# Shaping a nanobody against Rap1 GTPase-GDP dissociation stimulator 1-like

The target is Rap1 GTPase-GDP dissociation stimulator 1-like isoform X1 from *Physeter macrocephalus*.

Target sequence, possibly a single domain: MLSAGVTEAVLKFLKSEMPPVQFKLLGTLRMLIDAQAEAAEQLGTNVKLVERLVEWCEAKDHAGVMGESNRLLSALIRHSKSKVSPGGNRSFIYEID

Starting nanobody, numbered sequentially along the chain: QVQLQESGGGLVQAGGSLRLSCAASGSISSLLYVGWYRQAPGKEREQVAGIFRNGLRNYADSVKGRFTISRDNDTVYLQMNSLKPEDTAVYYCAALKSSNYSSPDDYDYWGQGTQVTVSS

A model of the two together, with the target as the first chain:
Amino acid sequence: MLSAGVTEAVLKFLKSEMPPVQFKLLGTLRMLIDAQAEAAEQLGTNVKLVERLVEWCEAKDHAGVMGESNRLLSALIRHSKSKVSPGGNRSFIYEID
Amino acid sequence: QVQLQESGGGLVQAGGSLRLSCAASGSISSLLYVGWYRQAPGKEREQVAGIFRNGLRNYADSVKGRFTISRDNDTVYLQMNSLKPEDTAVYYCAALKSSNYSSPDDYDYWGQGTQVTVSS
Repeated sequence: MLSAGVTEAVLKFLKSEMPPVQFKLLGTLRMLIDAQAEAAEQLGTNVKLVERLVEWCEAKDHAGVMGESNRLLSALIRHSKSKVSPGGNRSFIYEID
Repeated sequence: QVQLQESGGGLVQAGGSLRLSCAASGSISSLLYVGWYRQAPGKEREQVAGIFRNGLRNYADSVKGRFTISRDNDTVYLQMNSLKPEDTAVYYCAALKSSNYSSPDDYDYWGQGTQVTVSS
């Protein structure tokens, strides 16, 4: 389970318009997901994170950010489909039509 | 400034259906995300479903398979089937128009809410 401090830090970096910061954030989130299965579930409930990833997936002027964003978003979507979490804080199921 | 107006709430028996609408002043397509939240008496407000500008959709586990979110240019819809008494709540539409990352639940616009009551 992610601590409140990690969540706050993520939100702070989501504001950045600087590609090196965005890229570092994406790498950090990818490592968190690889290390902790429940991290993907918690991050997927953060709608602003997911919205920012959607935006960055369309950032054609920075292939590194676009590519890492697409990989991270895909991982969150796959995780949402393969697990169901008991009650508590919400887990989301993602769909594309 | 965007204004959101919910409609479609009401009283329905368990197993029934309702369709909620969220109309925005201006185009829904200019919004980054439109979501439905609900709050029952004595409980914290919770996310129900939402739709991103690119068409990606998300649903809470408790409503997946029963609720369907969709949109047209002017309106976001929440089709609610197989309603249960536990779905009784005030349903709010919320929208994100600009990047505001202060809090996961801090949206730019909120509607006034529409009551959904499911009797057993």

Every structure and binding outcome here is a computed prediction, with no measurement behind it.

## CDR2 on a hydrophobic patch

Q: What do the replacements F52L and D106E do to the nanobody's binding?

A: They greatly impair predicted binding, so the starting design remains the parent, the best so far. In it, binder Phe52 rests on target Val47, Val50, Glu51 and Tyr94, while the backbone of binder Asp106 hydrogen-bonds to target Lys48. The variant cannot be placed reliably. Leucine may underfill the ring's space, but either replacement could be responsible.

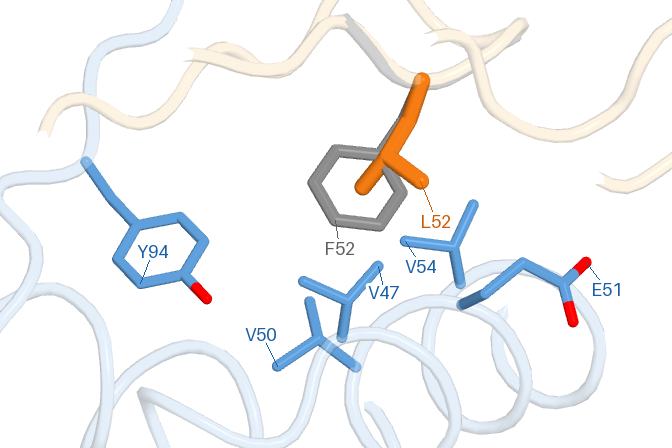
F52L overlaid on the parent's pose, with the old side chain gray, the new one orange, and target residues including Val47, Val50 and Tyr94 blue. These views use one predicted model apiece and draw its polar contacts as dashes; the discussion ignores those that don't recur across predictions.

Q: Would L56Q count as an affinity-maturing change?

A: No, it sharply erodes predicted affinity. Binder Leu56 sits against target Ile77, Tyr94 and Ile96, where a helix meets a strand. With glutamine there, no convincing complex emerges, probably because a polar amide gives up water and gets little back from these greasy neighbors.

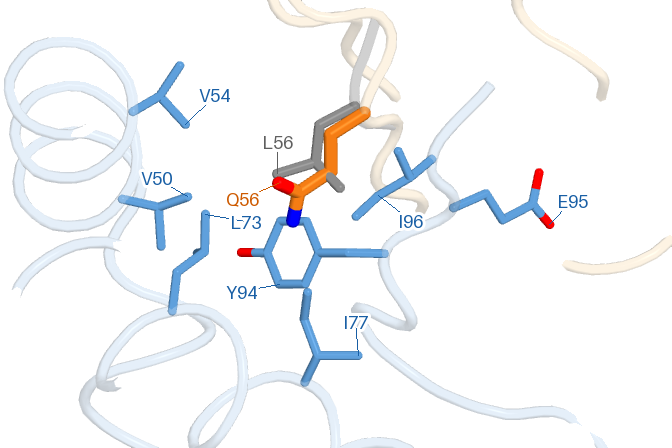
L56Q beside target Leu73, Ile77, Tyr94 and Ile96.

## CDR1 and the helical face

Q: Is L32F an upgrade?

A: No, it is a predicted downgrade. Binder Leu32 touches target Glu51, and phenylalanine reaches target Val54 as well. Nearby, binder Phe52 trades target Val47 and Tyr94 for Val54, binder Tyr33 loses target Val47, and binder Leu56 gains target Leu73. The bulkier ring may unsettle its neighbors, though these mixed shifts give no clear cause.

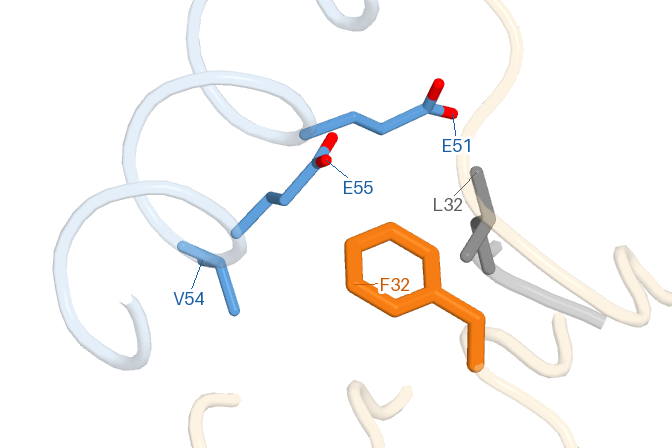
L32F beside target Glu51, Val54 and Glu55.

Q: If we make L32Y and F52N, do we lose affinity?

A: Yes, predicted affinity falls steeply. In the parent, binder Leu32 meets target Glu51 and binder Phe52 covers the patch around target Val50. The variant has no dependable pose. A small, polar asparagine seems a poor cover for that patch, and another ring at binder position 32 may add to the cost.

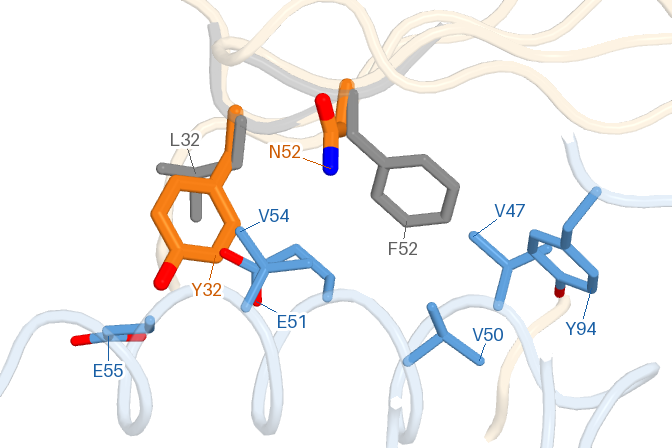
F52N and L32Y overlaid on the parent's pose, near target Val50, Glu51, Val54 and Tyr94.

Q: Would swapping the parent for the Y33L variant improve our hit?

A: Yes, it is a predicted improvement and becomes the parent. Binder Tyr33 leans on target Val47, whereas leucine only grazes target Glu51. Binder Leu32 gains target Val54 and Glu55, binder Phe52 moves from target Val47 and Tyr94 to Val54, and binder Leu96 leaves target Lys48. Since the new leucine touches so little, its benefit may lie in letting its neighbors settle onto the helix.

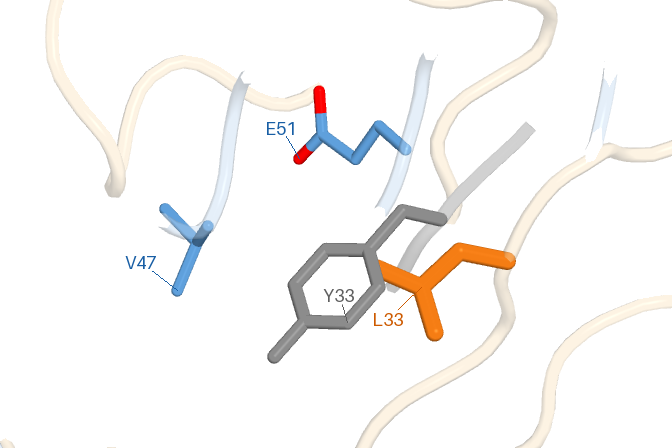
Y33L beside target Val47 and Glu51.

## Around the CDR2 and CDR3 loops

Q: Do N54Y and S102D undermine what the parent already does well?

A: Yes, they badly undermine predicted binding. Binder Asn54 touches target Val54. Tyrosine keeps that contact, adds target Leu73 and Ile96, and hydrogen-bonds to target Asn70. Binder Ser102 brushes target Lys48, while aspartate finds no lasting partner, and binder Pro104 loses target Val47. The contacts do not explain so large a drop, a reminder that extra packing need not make a better design.

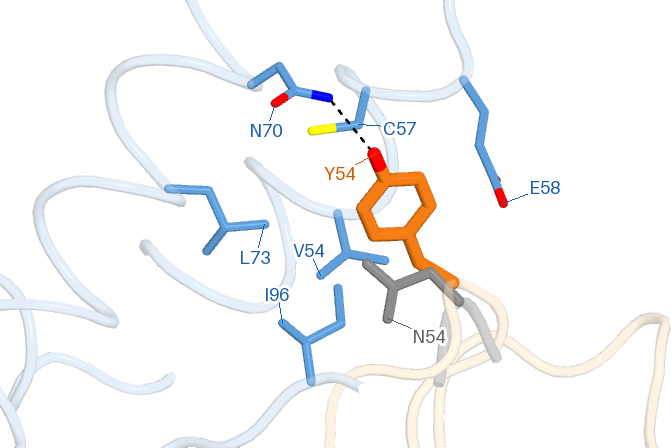
N54Y among target Val54, Asn70, Leu73 and Ile96.

Q: What does D105N do to binding?

A: It leaves predicted binding about the same, and the parent stays. Neither aspartate nor asparagine at this CDR3 position holds on to the target, which may be why removing the charge matters little. Binder Ser103 loses a backbone hydrogen bond to target Lys48 at no evident cost.

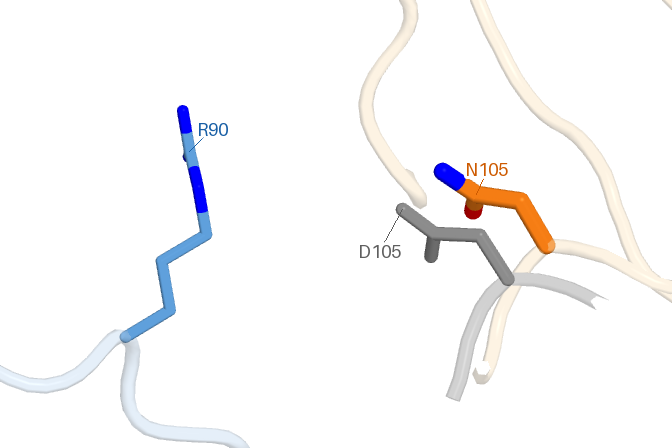
D105N with target Arg90.

Q: Would R53Y with N58L be considered affinity-maturing?

A: Yes, the pair matures predicted affinity, and both pass into the new parent. Binder Arg53 forms a salt bridge with target Glu58, whereas tyrosine lies against target Val54 and Glu58. At binder position 58, leucine meets the same target residues as asparagine, Phe92 and Tyr94. A hydrocarbon side chain plausibly suits those rings better, although this design cannot divide the credit.

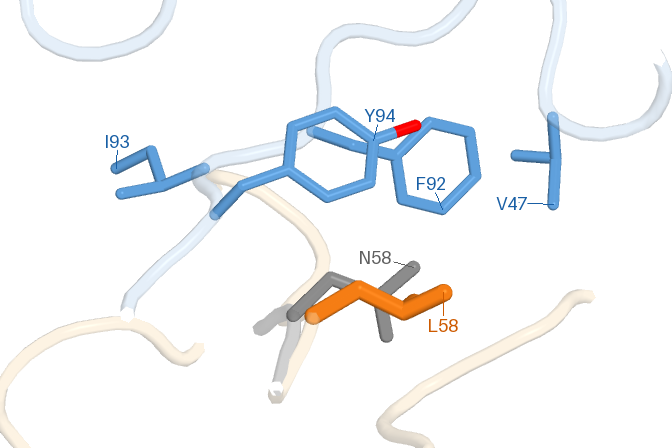
N58L beside target Val47, Phe92, Ile93 and Tyr94.

## Packing across helix and strand

Q: Is L32M with L58Q an upgrade?

A: No, it is a large predicted downgrade, with no trustworthy pose. The parent's Leu32 spans target Glu51, Val54 and Glu55, and its Leu58 covers target Phe92 and Tyr94. Methionine is more flexible than leucine, and glutamine returns a polar amide to the aromatic patch. Either could loosen the fit.

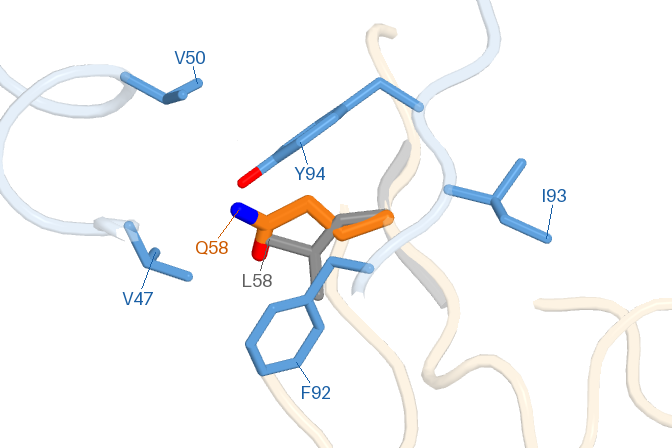
L58Q overlaid on the parent's pose, near target Phe92, Ile93 and Tyr94.

Q: If we make F52L and Y101F, do we lose affinity?

A: Yes, computed affinity drops sharply. In the parent, binder Phe52 presses on target Val50, Glu51 and Val54, and binder Tyr101 on target Leu14, Lys15 and Arg52. The variant's placement is uncertain. Both designs carrying F52L fare badly, which suggests that ring matters, but losing the tyrosine hydroxyl could also hurt.

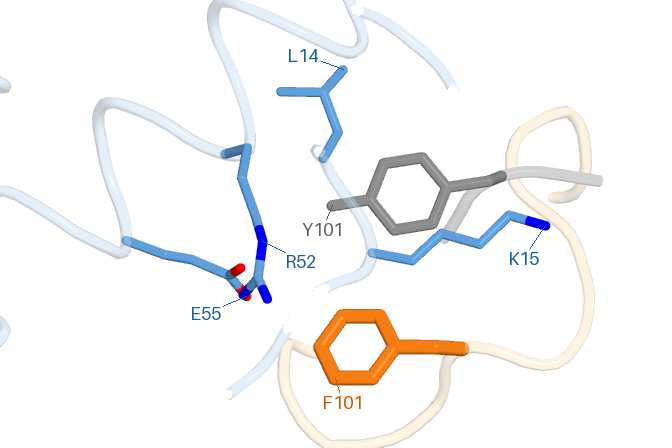
Y101F overlaid on the parent's pose, near target Leu14, Lys15, Arg52 and Glu55.

Q: Would trading the parent for the variant with Y53E and Y59L improve our hit?

A: No, it is a major predicted setback, and no reliable complex is found. Binder Tyr53 lies against target Val54 and Glu58, so glutamate there may meet charge repulsion. Binder Tyr59 pairs its backbone with target Ile93 and rests on target Glu95. Leucine could still make that backbone bond but may support it less well. The two effects cannot be separated.

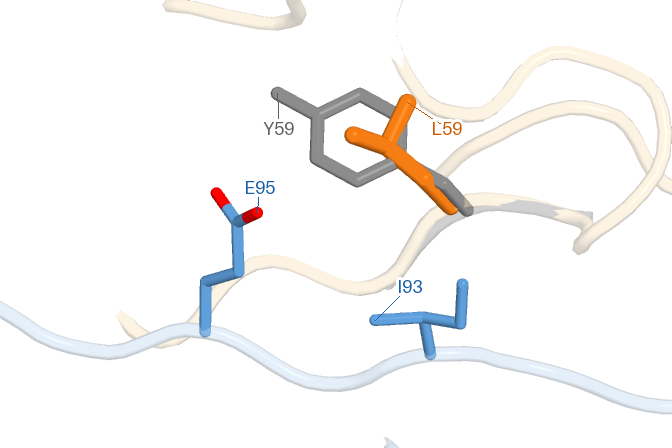
Y59L overlaid on the parent's pose, near target Ile93 and Glu95.

## The loops facing the target's glutamates

Q: Do L33Y and D105N undermine the parent's strengths?

A: Yes, predicted binding suffers heavily, and the variant has no credible pose. The parent's Leu33 now sits on target Glu51, while its Asp105 has no stable partner on the target. Because D105N alone is roughly neutral in an earlier parent, the return of the bulky tyrosine is the likelier cause.

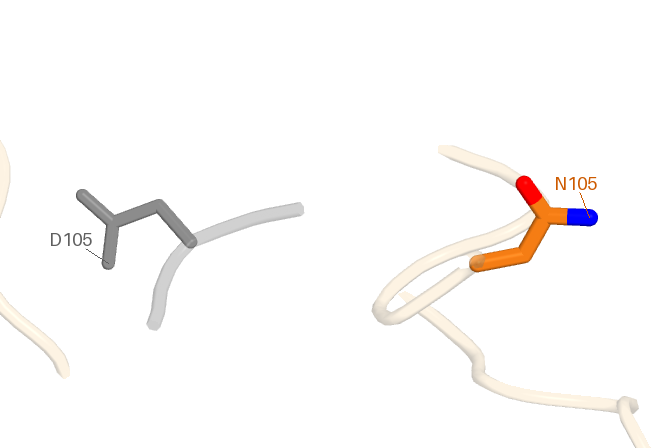
D105N overlaid on the parent's pose, with no target residue close enough to draw.

Q: What do L32D and S98T do to binding?

A: They severely impair predicted binding, leaving the pose unresolved. Binder Leu32 lies across target Glu51, Val54 and Glu55, while binder Ser98 only skims that last glutamate. Aspartate probably sacrifices packing and brings a negative charge between acidic neighbors, though the threonine may contribute too.

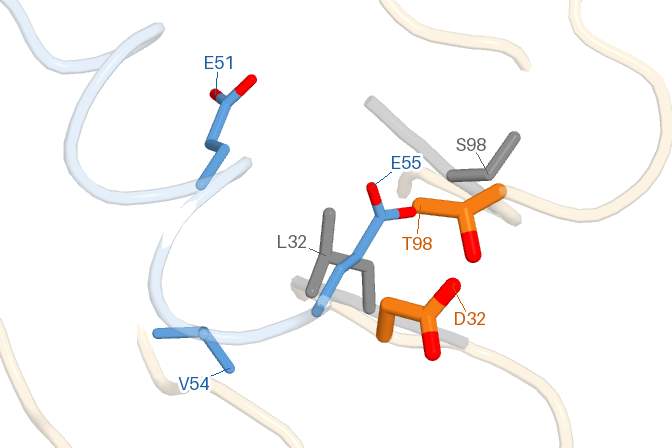
L32D and S98T overlaid on the parent's pose, near target Glu51, Val54 and Glu55.

Q: Would Y53R with Y107A count as affinity maturation?

A: Yes, predicted affinity improves, and this design becomes the parent. Restoring binder Arg53 exchanges tyrosine's packing on target Val54 and Glu58 for a salt bridge to that glutamate. Binder Tyr107 scarcely reaches target Glu51, and alanine makes no persistent contact. Meanwhile, binder Asn54 regains target Val54 and binder Ser99 regains target Glu51. The gain could come from the charge pair, from extra room in CDR3, or from both.

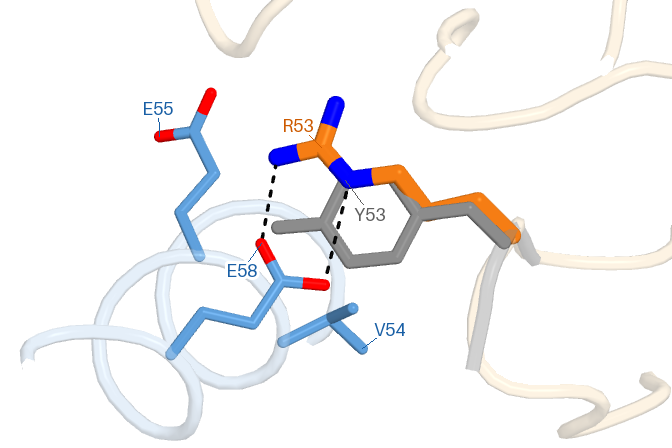
Y53R beside target Val54, Glu55 and Glu58.

## CDR3 and the target's Lys48

Q: Is R57K with S99K an upgrade?

A: No, the prediction is a downgrade. Binder position 57 keeps its backbone bond to target Glu95, and lysine adds a salt bridge to target Asp97. Binder Ser99 nestles against target Glu51 and Arg52 and bonds to target Glu55 through both backbone and side chain. Lysine there keeps the backbone bond and forms a salt bridge with target Glu51, but loses the hydroxyl's bond and approaches the positive target Lys48. Those costs may outweigh the new charge pairs, though neither replacement is tested alone.

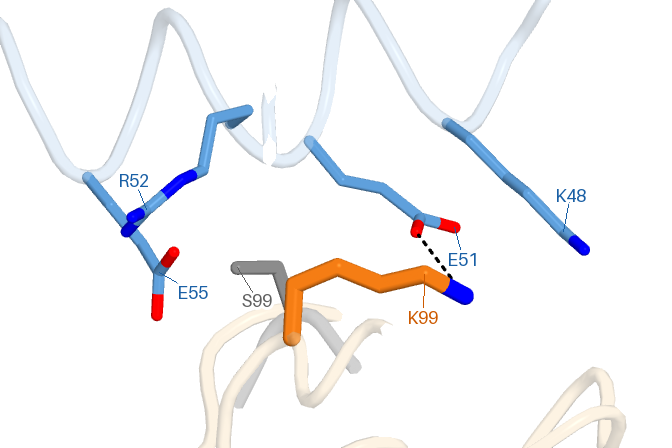
S99K among target Lys48, Glu51, Arg52 and Glu55.

Q: If we make S102G, do we lose affinity?

A: No, predicted affinity is roughly kept, but the replacement is not carried forward. Neither binder Ser102 nor glycine engages the target consistently. Binder Asn100 gains a hydrogen bond to target Lys48 as binder Tyr101 loses its bond to that lysine's backbone, perhaps an even exchange.

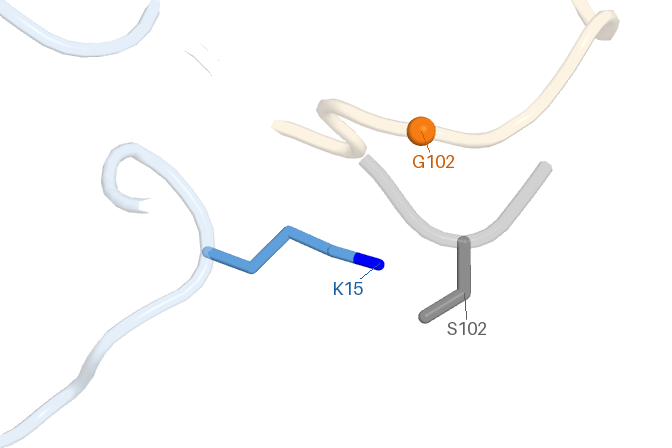
S102G with target Lys15.

Q: Would swapping the parent for the variant with L96D and S102G improve our hit?

A: No, it is predicted to be a lateral change, so the parent stays. Binder Leu96 touches target Glu51. Aspartate forms a salt bridge with target Lys48 but remains close to that glutamate, so attraction and repulsion may cancel. Binder Gly102 just brushes target Lys48, where serine has no regular contact. Other shifts also run both ways, with binder Phe52 gaining target Tyr94 and binder Ser99 losing target Glu51 and Arg52.

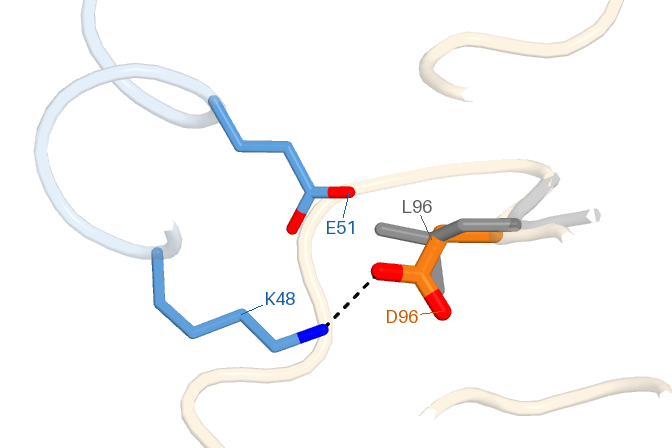
L96D beside target Lys48 and Glu51.

## The whole interface

The best design carries Y33L, N58L and Y107A, with binder position 53 back at its original arginine. It is predicted to bind far better than the start, and its interface is modelled with confidence.

Final sequence: QVQLQESGGGLVQAGGSLRLSCAASGSISSLLLVGWYRQAPGKEREQVAGIFRNGLRLYADSVKGRFTISRDNDTVYLQMNSLKPEDTAVYYCAALKSSNYSSPDDADYWGQGTQVTVSS

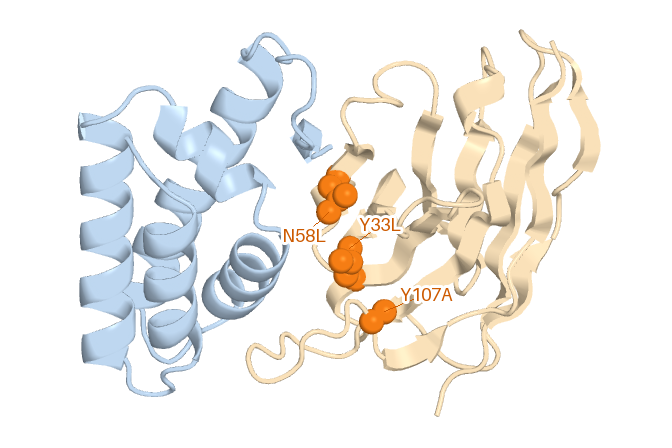
The final complex, with the target pale blue, the binder pale orange and the side chains that differ from the start as orange spheres.

Against this target, the predictions favor a hydrophobic center. Binder Leu32 and Phe52 cover the helical face around target Glu51 and Val54, binder Leu56 sits among target Leu73, Ile77, Tyr94 and Ile96, and binder Leu58 lies on target Phe92 and Tyr94. Single replacements give the clearest evidence, favoring leucine over phenylalanine at binder position 32, over tyrosine at 33 and over glutamine at 56. Support for the binder's aromatic Phe52, nonpolar Leu58 and small Ala107 comes only from paired replacements.

Around that center, the favored design matches polar groups closely. The backbones of binder Arg57, Tyr59 and Asp61 pair with target Glu95, Ile93 and Ser91. Binder Arg53 offers a positive charge to target Glu58, binder Ser99 offers a small hydroxyl to target Glu55, and binder Tyr101 lays its ring against target Leu14, Lys15, Lys48 and Arg52. Nearby, S102G and D105N make little predicted difference on their own.

The predictions argue against rings at binder positions 32 and 33 and against polar side chains in the hydrophobic center. More tentatively, they disfavor acidic residues at binder positions 32 and 53 and a bulky one at 54. They also show no benefit from adding charge near target Lys48 and Glu51, where a side chain that attracts one can end up repelling the other.